# Designing a Minibinder Against the Tail Completion Protein: Effects of Sequential Edits at One Site

The target is the tail completion protein, and the site on it poses a mixed chemical problem. An oily, aromatic patch offers a place to bury side chains, but charged and polar groups from neighbouring helices border it. A binder has to cover the first without leaving the second unanswered. Structures and outcomes alike are computed by a prediction model; nothing here has been tested in an assay.

Target sequence: MPRLNIQGDVRRRLQEHFKSFTVAVSVPEKRKFPLVVVRRTGGAQEEGLDRATLTVLVWDTTEQKAYDAAAAVSDAIALLPFYAGYAKVKETSFYSDFDTSTKSPRYHISFNVWTYLPKEN

Starting binder, a 79-residue minibinder: ERRLNLDEFSPEEIEKIAFMYRYFKKELSPEEFKEFKRYLGKLEAETLKKILAKIKLSNMKEYFERNGPQVLEAIKKAN

Modelled complex:
Amino acid sequence: MPRLNIQGDVRRRLQEHFKSFTVAVSVPEKRKFPLVVVRRTGGAQEEGLDRATLTVLVWDTTEQKAYDAAAAVSDAIALLPFYAGYAKVKETSFYSDFDTSTKSPRYHISFNVWTYLPKEN
Amino acid sequence: ERRLNLDEFSPEEIEKIAFMYRYFKKELSPEEFKEFKRYLGKLEAETLKKILAKIKLSNMKEYFERNGPQVLEAIKKAN
């Protein structure tokens, strides 16, 4: 069985939790805020675990709104270990990352996310 | 070893759990919060659902301000 596609699974769970947000795995052509983009940007397998680097970008119309949305998204991602397949989550960065291309406030959040690899039998 | 699986919970119940998690993350010391997470992860789903049933989405902040210690105790005692 393949390893869990954490990028897609986290996107789905965040969209279910934040019904008024747009949650995607790439930046859409039409940007409706709050916008959340979830990307797996690194990681490696470690003895029965897939250790992934997860990058989450959060945009909103003002710096305060982007901060609040990012904080809420961070809190939701912190719950991942209470879902099947997720072993651990650790936030490794959280910072303002203004998007000059759209002149929009944006926060960059990074996590290490460990998931269990499927058993061969 | 974790027993809790949030896939067994409704969206409304997840919202309550997320609020509770944020509330205790802010209100407890780092050491107390680590212990809270451990207890929460070991709860059986039906036990947690009973605790959540007492909470209304409309007034969660007020509920936890009044009853936070009792909620924490209920989670600890359920283990």

On the target, Leu79, Phe82 and Tyr83 form the greasy centre, with Pro81 and Ala84 in the same loop. Arg13, His17 and Asp75 supply the polar rim. The starting binder meets the centre with Leu4 and Leu6 from its N-terminal loop, Ile17 and Tyr21 from helix 1, and Leu40 from helix 2. Binder Asp7 pairs with target Arg13, and binder Arg22 with target Asp75. This starting binder is the first parent sequence.

## Step 1: p.Ala18Ile and p.Tyr39Asp

The edits are p.Ala18Ile in helix 1 and p.Tyr39Asp in helix 2. Together they make the modelled interaction stronger, and the pair is carried forward. Ala18 only grazes target His17 and Leu79, whereas Ile18 rests firmly against both and also reaches Ala76. Position 39 has no steady target contact before or after. The larger oily side chain at 18 probably helps by covering more of the surface, though the two edits are not separated.

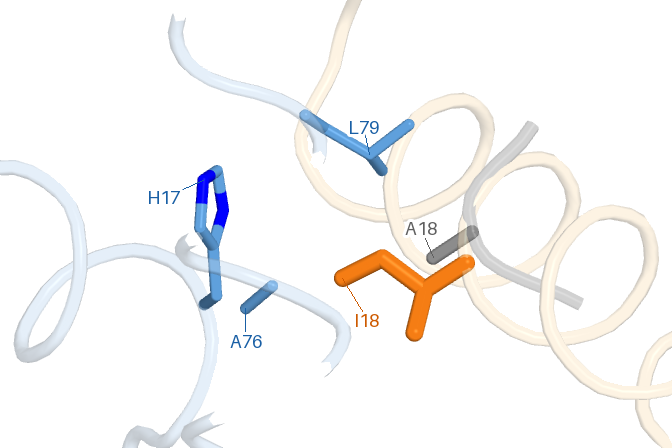
Close-up of p.Ala18Ile near target His17, Ala76 and Leu79, with the old side chain gray, the new one orange and the target blue. The close-ups each come from a single predicted structure, whose polar contacts are dashed; the text goes by what most predictions agree on, which may be fewer bonds.

## Step 2: p.Tyr21His

This step has a single edit, p.Tyr21His, in helix 1. The predicted effect is positive, and His21 joins the parent sequence. The local contacts do not explain why: Tyr21 lies against target Asp75, Ala78 and Leu79, while the smaller His21 keeps only Leu79. Elsewhere, binder Leu6 regains Leu79 and Ile18 gains Asp75, but Lys25 loses its salt bridge with Asp75. A gain with fewer direct contacts is a reminder that counting neighbours is not enough.

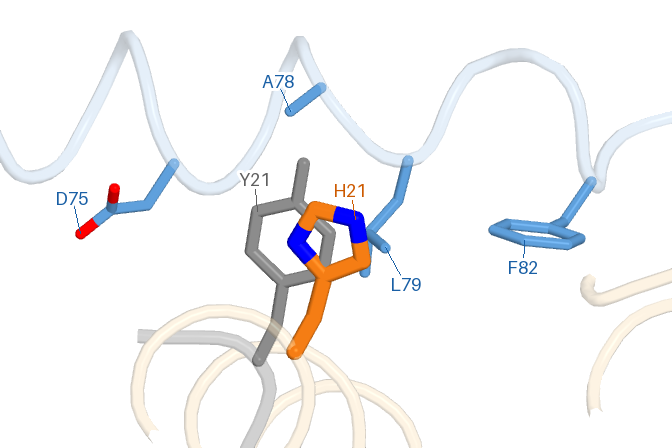
Close-up of p.Tyr21His with target Asp75, Ala78, Leu79 and Phe82.

## Step 3: p.Leu6Ile and p.Asp7Ala

Two neighbouring loop residues change, p.Leu6Ile and p.Asp7Ala. The modelled interaction gets far weaker, and the parent sequence stands. In the parent, Leu6 nestles among target Leu79, Phe82 and Tyr83 and shares a backbone-to-backbone hydrogen bond with Phe82; Asp7 forms a salt bridge with Arg13 and lies against Tyr83. With the edits, the model finds no trustworthy placement for the binder. Alanine carries no charge to answer Arg13, which may contribute, but the pair leaves the blame undivided.

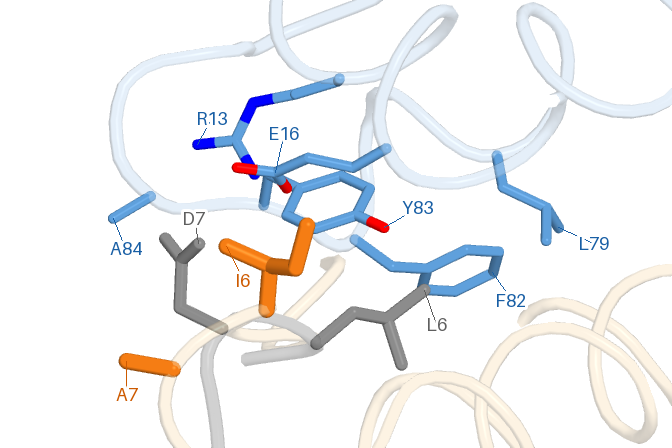
Close-up of p.Leu6Ile and p.Asp7Ala, laid onto the earlier design's pose, with target Arg13, Glu16, Leu79, Phe82, Tyr83 and Ala84.

## Step 4: p.Leu4Arg and p.Ile18Leu

The edits are p.Leu4Arg in the N-terminal loop and p.Ile18Leu in helix 1. The predicted effect is strongly negative, so neither is kept. Leu4 covers target Phe82, and Ile18 touches His17, Asp75, Ala76 and Leu79; the variant has no reliable docked arrangement to compare. Putting a charged arginine where an oily side chain met an aromatic ring is a plausible cause, but the share owed to p.Ile18Leu is unknown.

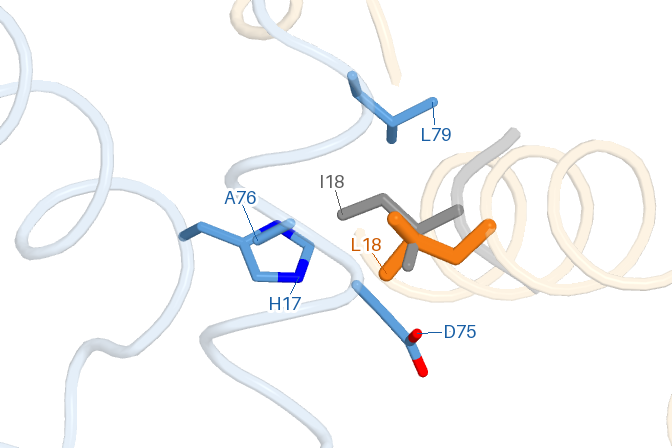
Close-up of p.Ile18Leu with target His17, Asp75, Ala76 and Leu79.

## Step 5: p.Glu15Ala

One helix 1 residue changes, p.Glu15Ala. The modelled interaction gets weaker, and the parent sequence keeps Glu15. Both side chains make only glancing contact with target His17, so the contacts themselves do not account for the loss. One possible reason is that alanine removes a negative charge close to a histidine, which can carry a positive one.

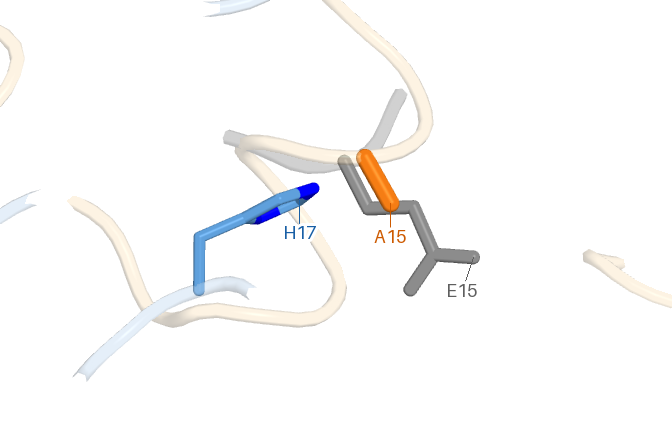
Close-up of p.Glu15Ala with target His17.

## Step 6: p.Leu6Ile

Here p.Leu6Ile is tried alone. The predicted effect is negative, and large. The parent sequence is unchanged. Yet Ile6 is modelled touching the same target residues as Leu6, namely Leu79, Phe82 and Tyr83, with the backbone hydrogen bond to Phe82 intact. The contact list therefore offers no explanation; the different branching of isoleucine may simply fit this pocket less well. The result also shows that this edit is enough for a large loss without p.Asp7Ala, whose own effect in step 3 stays unresolved.

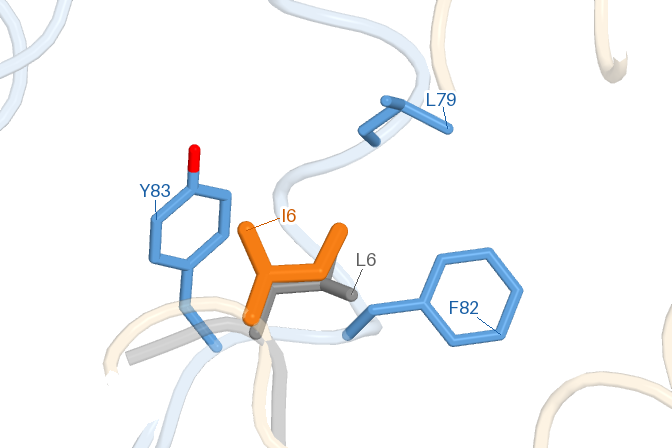
Close-up of p.Leu6Ile with target Leu79, Phe82 and Tyr83.

## Step 7: p.Arg3Met and p.Leu40Tyr

The edits are p.Arg3Met in the N-terminal loop and p.Leu40Tyr in helix 2. They leave the modelled interaction far weaker, and the parent sequence carries on. Arg3 hydrogen-bonds to target Tyr116, and Leu40 lies against Phe82; no dependable pose survives the change. Methionine cannot replace arginine's charged, hydrogen-bonding group, and tyrosine is bulkier and more polar than leucine. Either could matter, and the pair does not say which.

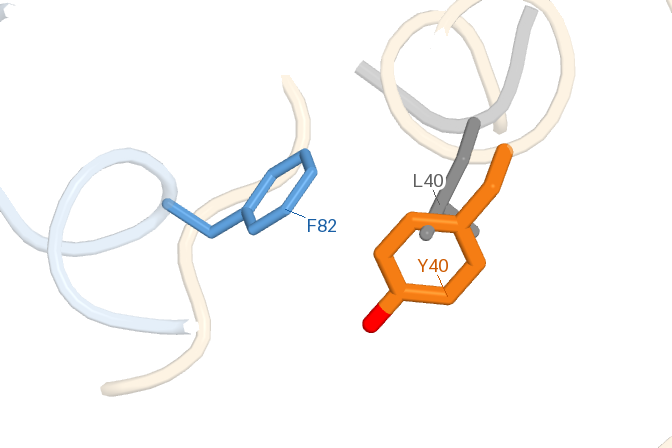
Close-up of p.Leu40Tyr with target Phe82.

## Step 8: p.Arg22Pro and p.Lys37Phe

This step combines p.Arg22Pro in helix 1 with p.Lys37Phe in helix 2. The predicted effect is heavily negative, and both edits are dropped. Arg22 makes a salt bridge with target Asp75, while Lys37 just brushes Phe82. The variant's placement is too uncertain to read. Proline removes the positive charge facing Asp75 and is a poor fit within a helix, so it is a likely contributor, though p.Lys37Phe is not cleared.

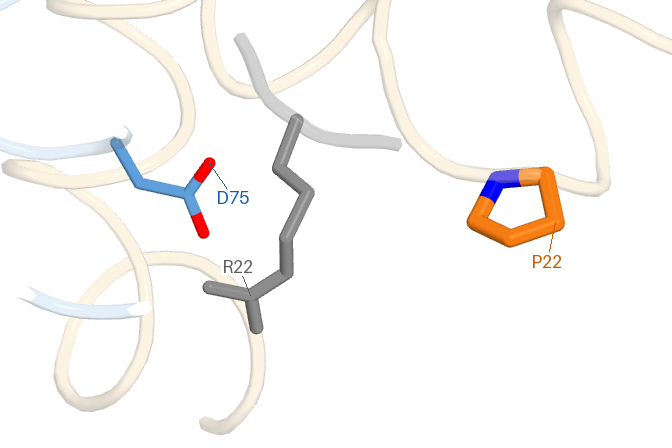
Close-up of p.Arg22Pro, laid onto the earlier design's pose, with target Asp75.

## Step 9: p.Ile14Leu and p.Lys37Glu

The edits are p.Ile14Leu in helix 1 and p.Lys37Glu in helix 2. The modelled interaction gets stronger, and both enter the parent sequence. Ile14 has light contact with target His17 and Tyr83; Leu14 gives up Tyr83 but settles more closely on His17. Glu37 also sits more firmly against Phe82 than Lys37 did. Closer contact at both positions may account for the gain, whose division between them is unknown.

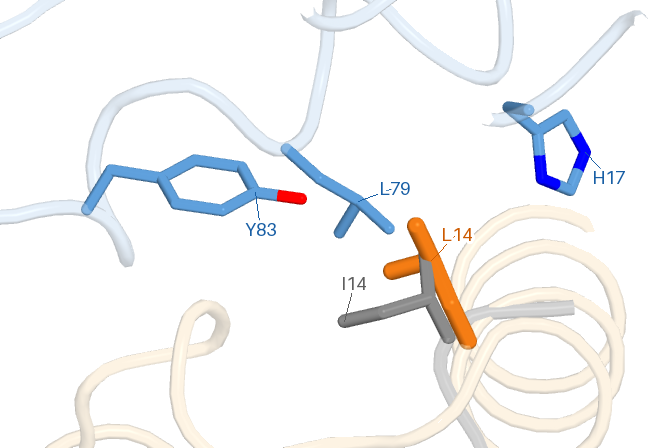
Close-up of p.Ile14Leu with target His17, Leu79 and Tyr83.

## Step 10: p.Glu15Asp and p.Glu27Asn

Two helix 1 residues change, p.Glu15Asp and p.Glu27Asn. The predicted effect is essentially neutral, and the parent sequence stays as it is. Asp15 gains a hydrogen bond to target His17, where Glu15 makes only slight contact; position 27 has no steady target contact either way. Aspartate keeps the negative charge that alanine lacks in step 5, which may be why little is lost.

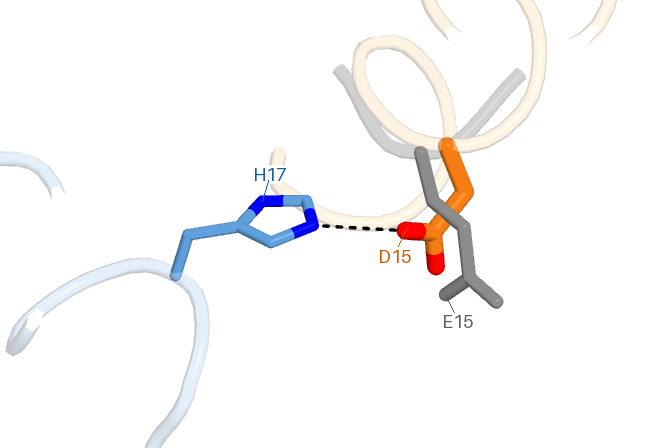
Close-up of p.Glu15Asp with target His17.

## Step 11: p.Leu14Met and p.Gly41Arg

The edits are p.Leu14Met in helix 1 and p.Gly41Arg in helix 2. Together they make the modelled interaction weaker, so Leu14 and Gly41 remain. Met14 spreads faint contact over target His17, Leu79 and Tyr83 in place of leucine's firmer hold on His17. Arg41 gains a hydrogen bond to the backbone of Pro81, where Gly41 only skims Phe82. The looser contact at 14 may outweigh the new bond, but the edits are not tested apart.

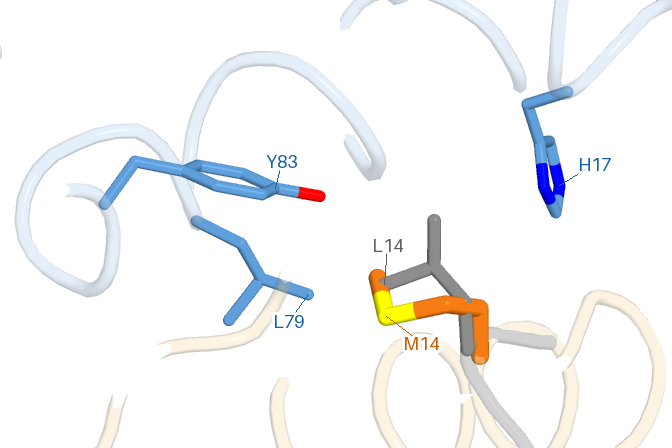
Close-up of p.Leu14Met with target His17, Leu79 and Tyr83.

## Step 12: p.Leu4Glu and p.Asp7Ile

Both edits fall in the N-terminal loop: p.Leu4Glu and p.Asp7Ile. The predicted effect is negative by a wide margin, and the parent sequence holds. Leu4 lies on target Phe82, and Asp7 pairs with Arg13 while touching Tyr83. The edits put a charge where the oily contact was and remove the one facing Arg13. That double mismatch plausibly explains why no convincing pose emerges, without ranking the two.

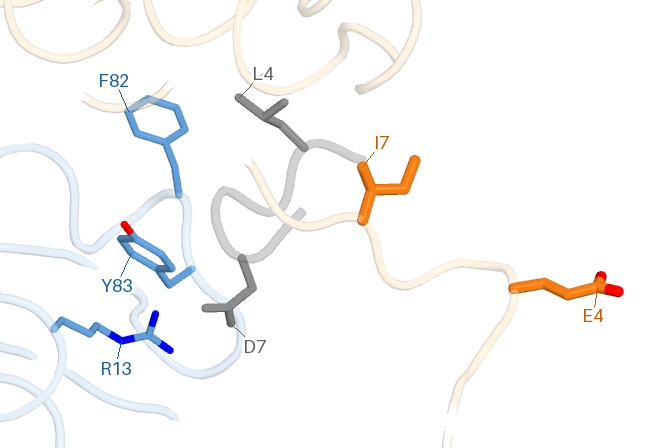
Close-up of p.Asp7Ile and p.Leu4Glu, laid onto the earlier design's pose, with target Arg13, Phe82 and Tyr83.

## Step 13: p.Tyr23Trp and p.Glu27Ser

The helix 1 edits are p.Tyr23Trp and p.Glu27Ser. The modelled interaction is practically unchanged, and the parent sequence is retained. Neither position has a steady target contact before or after, which probably explains the small effect.

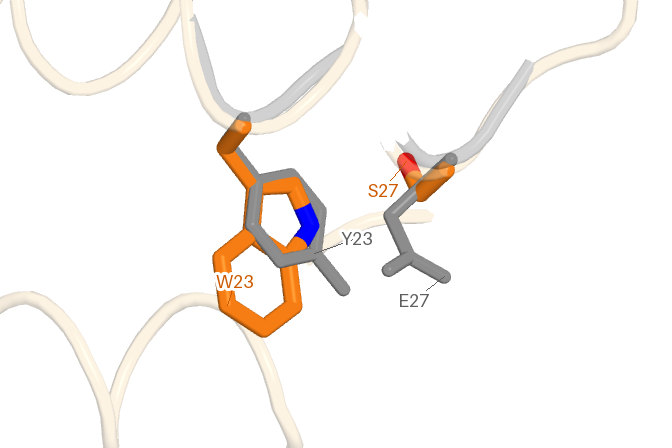
Close-up of p.Tyr23Trp and p.Glu27Ser, with no target residue close enough to be drawn.

## Step 14: p.Arg2Val and p.Leu40Glu

The edits are p.Arg2Val in the N-terminal loop and p.Leu40Glu in helix 2. The modelled interaction becomes far weaker, and neither edit is adopted. Arg2 hydrogen-bonds to the backbone of target Pro81, a bond valine's side chain cannot make; Leu40 covers Phe82, where glutamate brings a charge. Both losses are plausible causes, and the binder's position is no longer predicted with confidence.

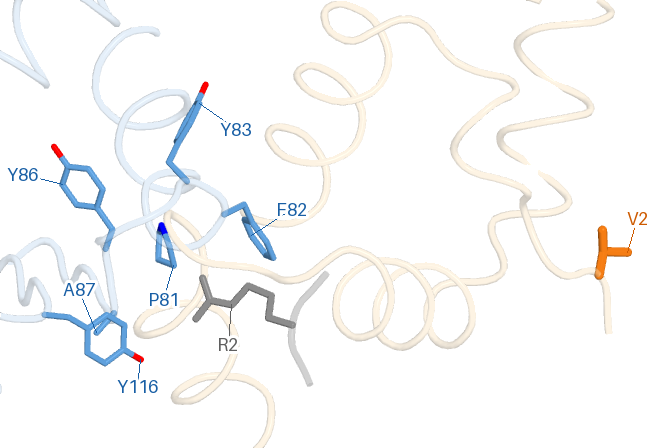
Close-up of p.Arg2Val, laid onto the earlier design's pose, with target Pro81, Phe82, Tyr83, Tyr86, Ala87 and Tyr116.

## Step 15: p.Leu4Ile and p.Leu40Glu

Here p.Leu40Glu returns, now beside p.Leu4Ile. Again the predicted effect is strongly negative, and the parent sequence persists. Leu4 and Leu40 both rest on target Phe82, and the variant gives no pose worth interpreting. Since isoleucine is as oily as leucine, the charge at 40 is the easier suspect, but p.Leu4Ile is never tested alone.

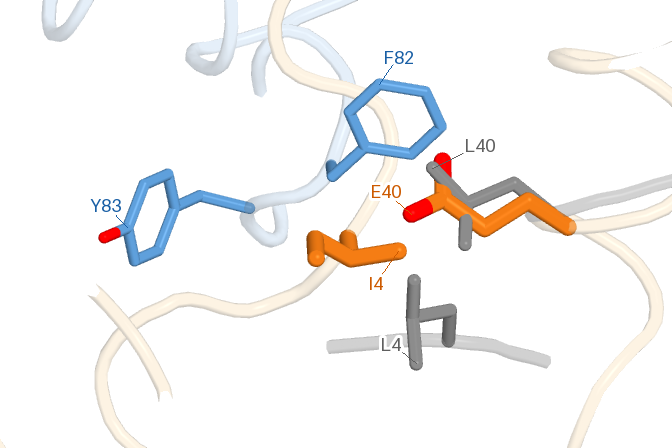
Close-up of p.Leu4Ile and p.Leu40Glu, laid onto the earlier design's pose, with target Phe82 and Tyr83.

## Step 16: p.Leu6Tyr and p.Gly41Trp

The edits are p.Leu6Tyr in the N-terminal loop and p.Gly41Trp in helix 2. The modelled interaction gets far weaker, leaving the parent sequence in place. Leu6 sits among target Leu79, Phe82 and Tyr83, and Gly41 scarcely meets Phe82. Both replacements are much bulkier, so crowding is a reasonable inference, but the model gives no secure placement that would confirm it.

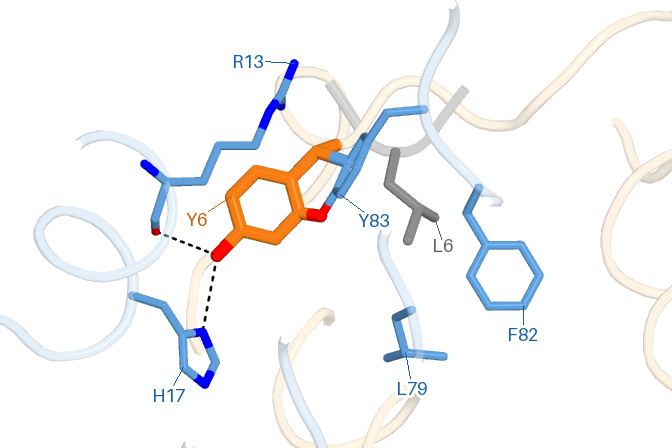
Close-up of p.Leu6Tyr with target Arg13, His17, Leu79, Phe82 and Tyr83.

## Final design and what this target wants

The best design is the parent sequence from step 9. It differs from the starting binder by p.Ala18Ile, p.Tyr39Asp, p.Tyr21His, p.Ile14Leu and p.Lys37Glu, and its modelled interaction is far stronger.

Final binder: ERRLNLDEFSPEELEKIIFMHRYFKKELSPEEFKEFERDLGKLEAETLKKILAKIKLSNMKEYFERNGPQVLEAIKKAN

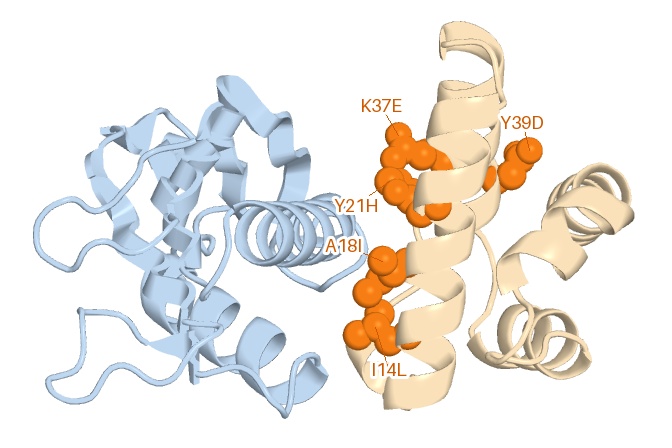
The whole final complex, with the target pale blue, the binder pale orange and the side chains that differ from the start shown as orange spheres.

The predictions favor an oily clasp around target Leu79, Phe82 and Tyr83. Leucine at binder position 6 is the clearest requirement, since even isoleucine alone costs a great deal. Leucines at 4 and 40 also look important: every replacement tried there accompanies a large loss, although always with a second edit. Charged side chains are best avoided at both.

Around that centre, the predictions favor matching charge: Asp7 facing target Arg13, Arg22 facing Asp75, and an acid at 15 near His17. Only the loss at 15 is seen in isolation. Arg2 and Arg3, which can hydrogen-bond to the target, are sensibly kept, with the same doubt about paired edits.

On helix 1, isoleucine at 18 and leucine at 14 appear in improving pairs, and histidine at 21 improves the prediction by itself, for reasons the contacts do not reveal. Gly41 is safest left alone, as both larger replacements occur in weakened variants. Positions 23 and 27, away from the target, seem tolerant and offer little to gain.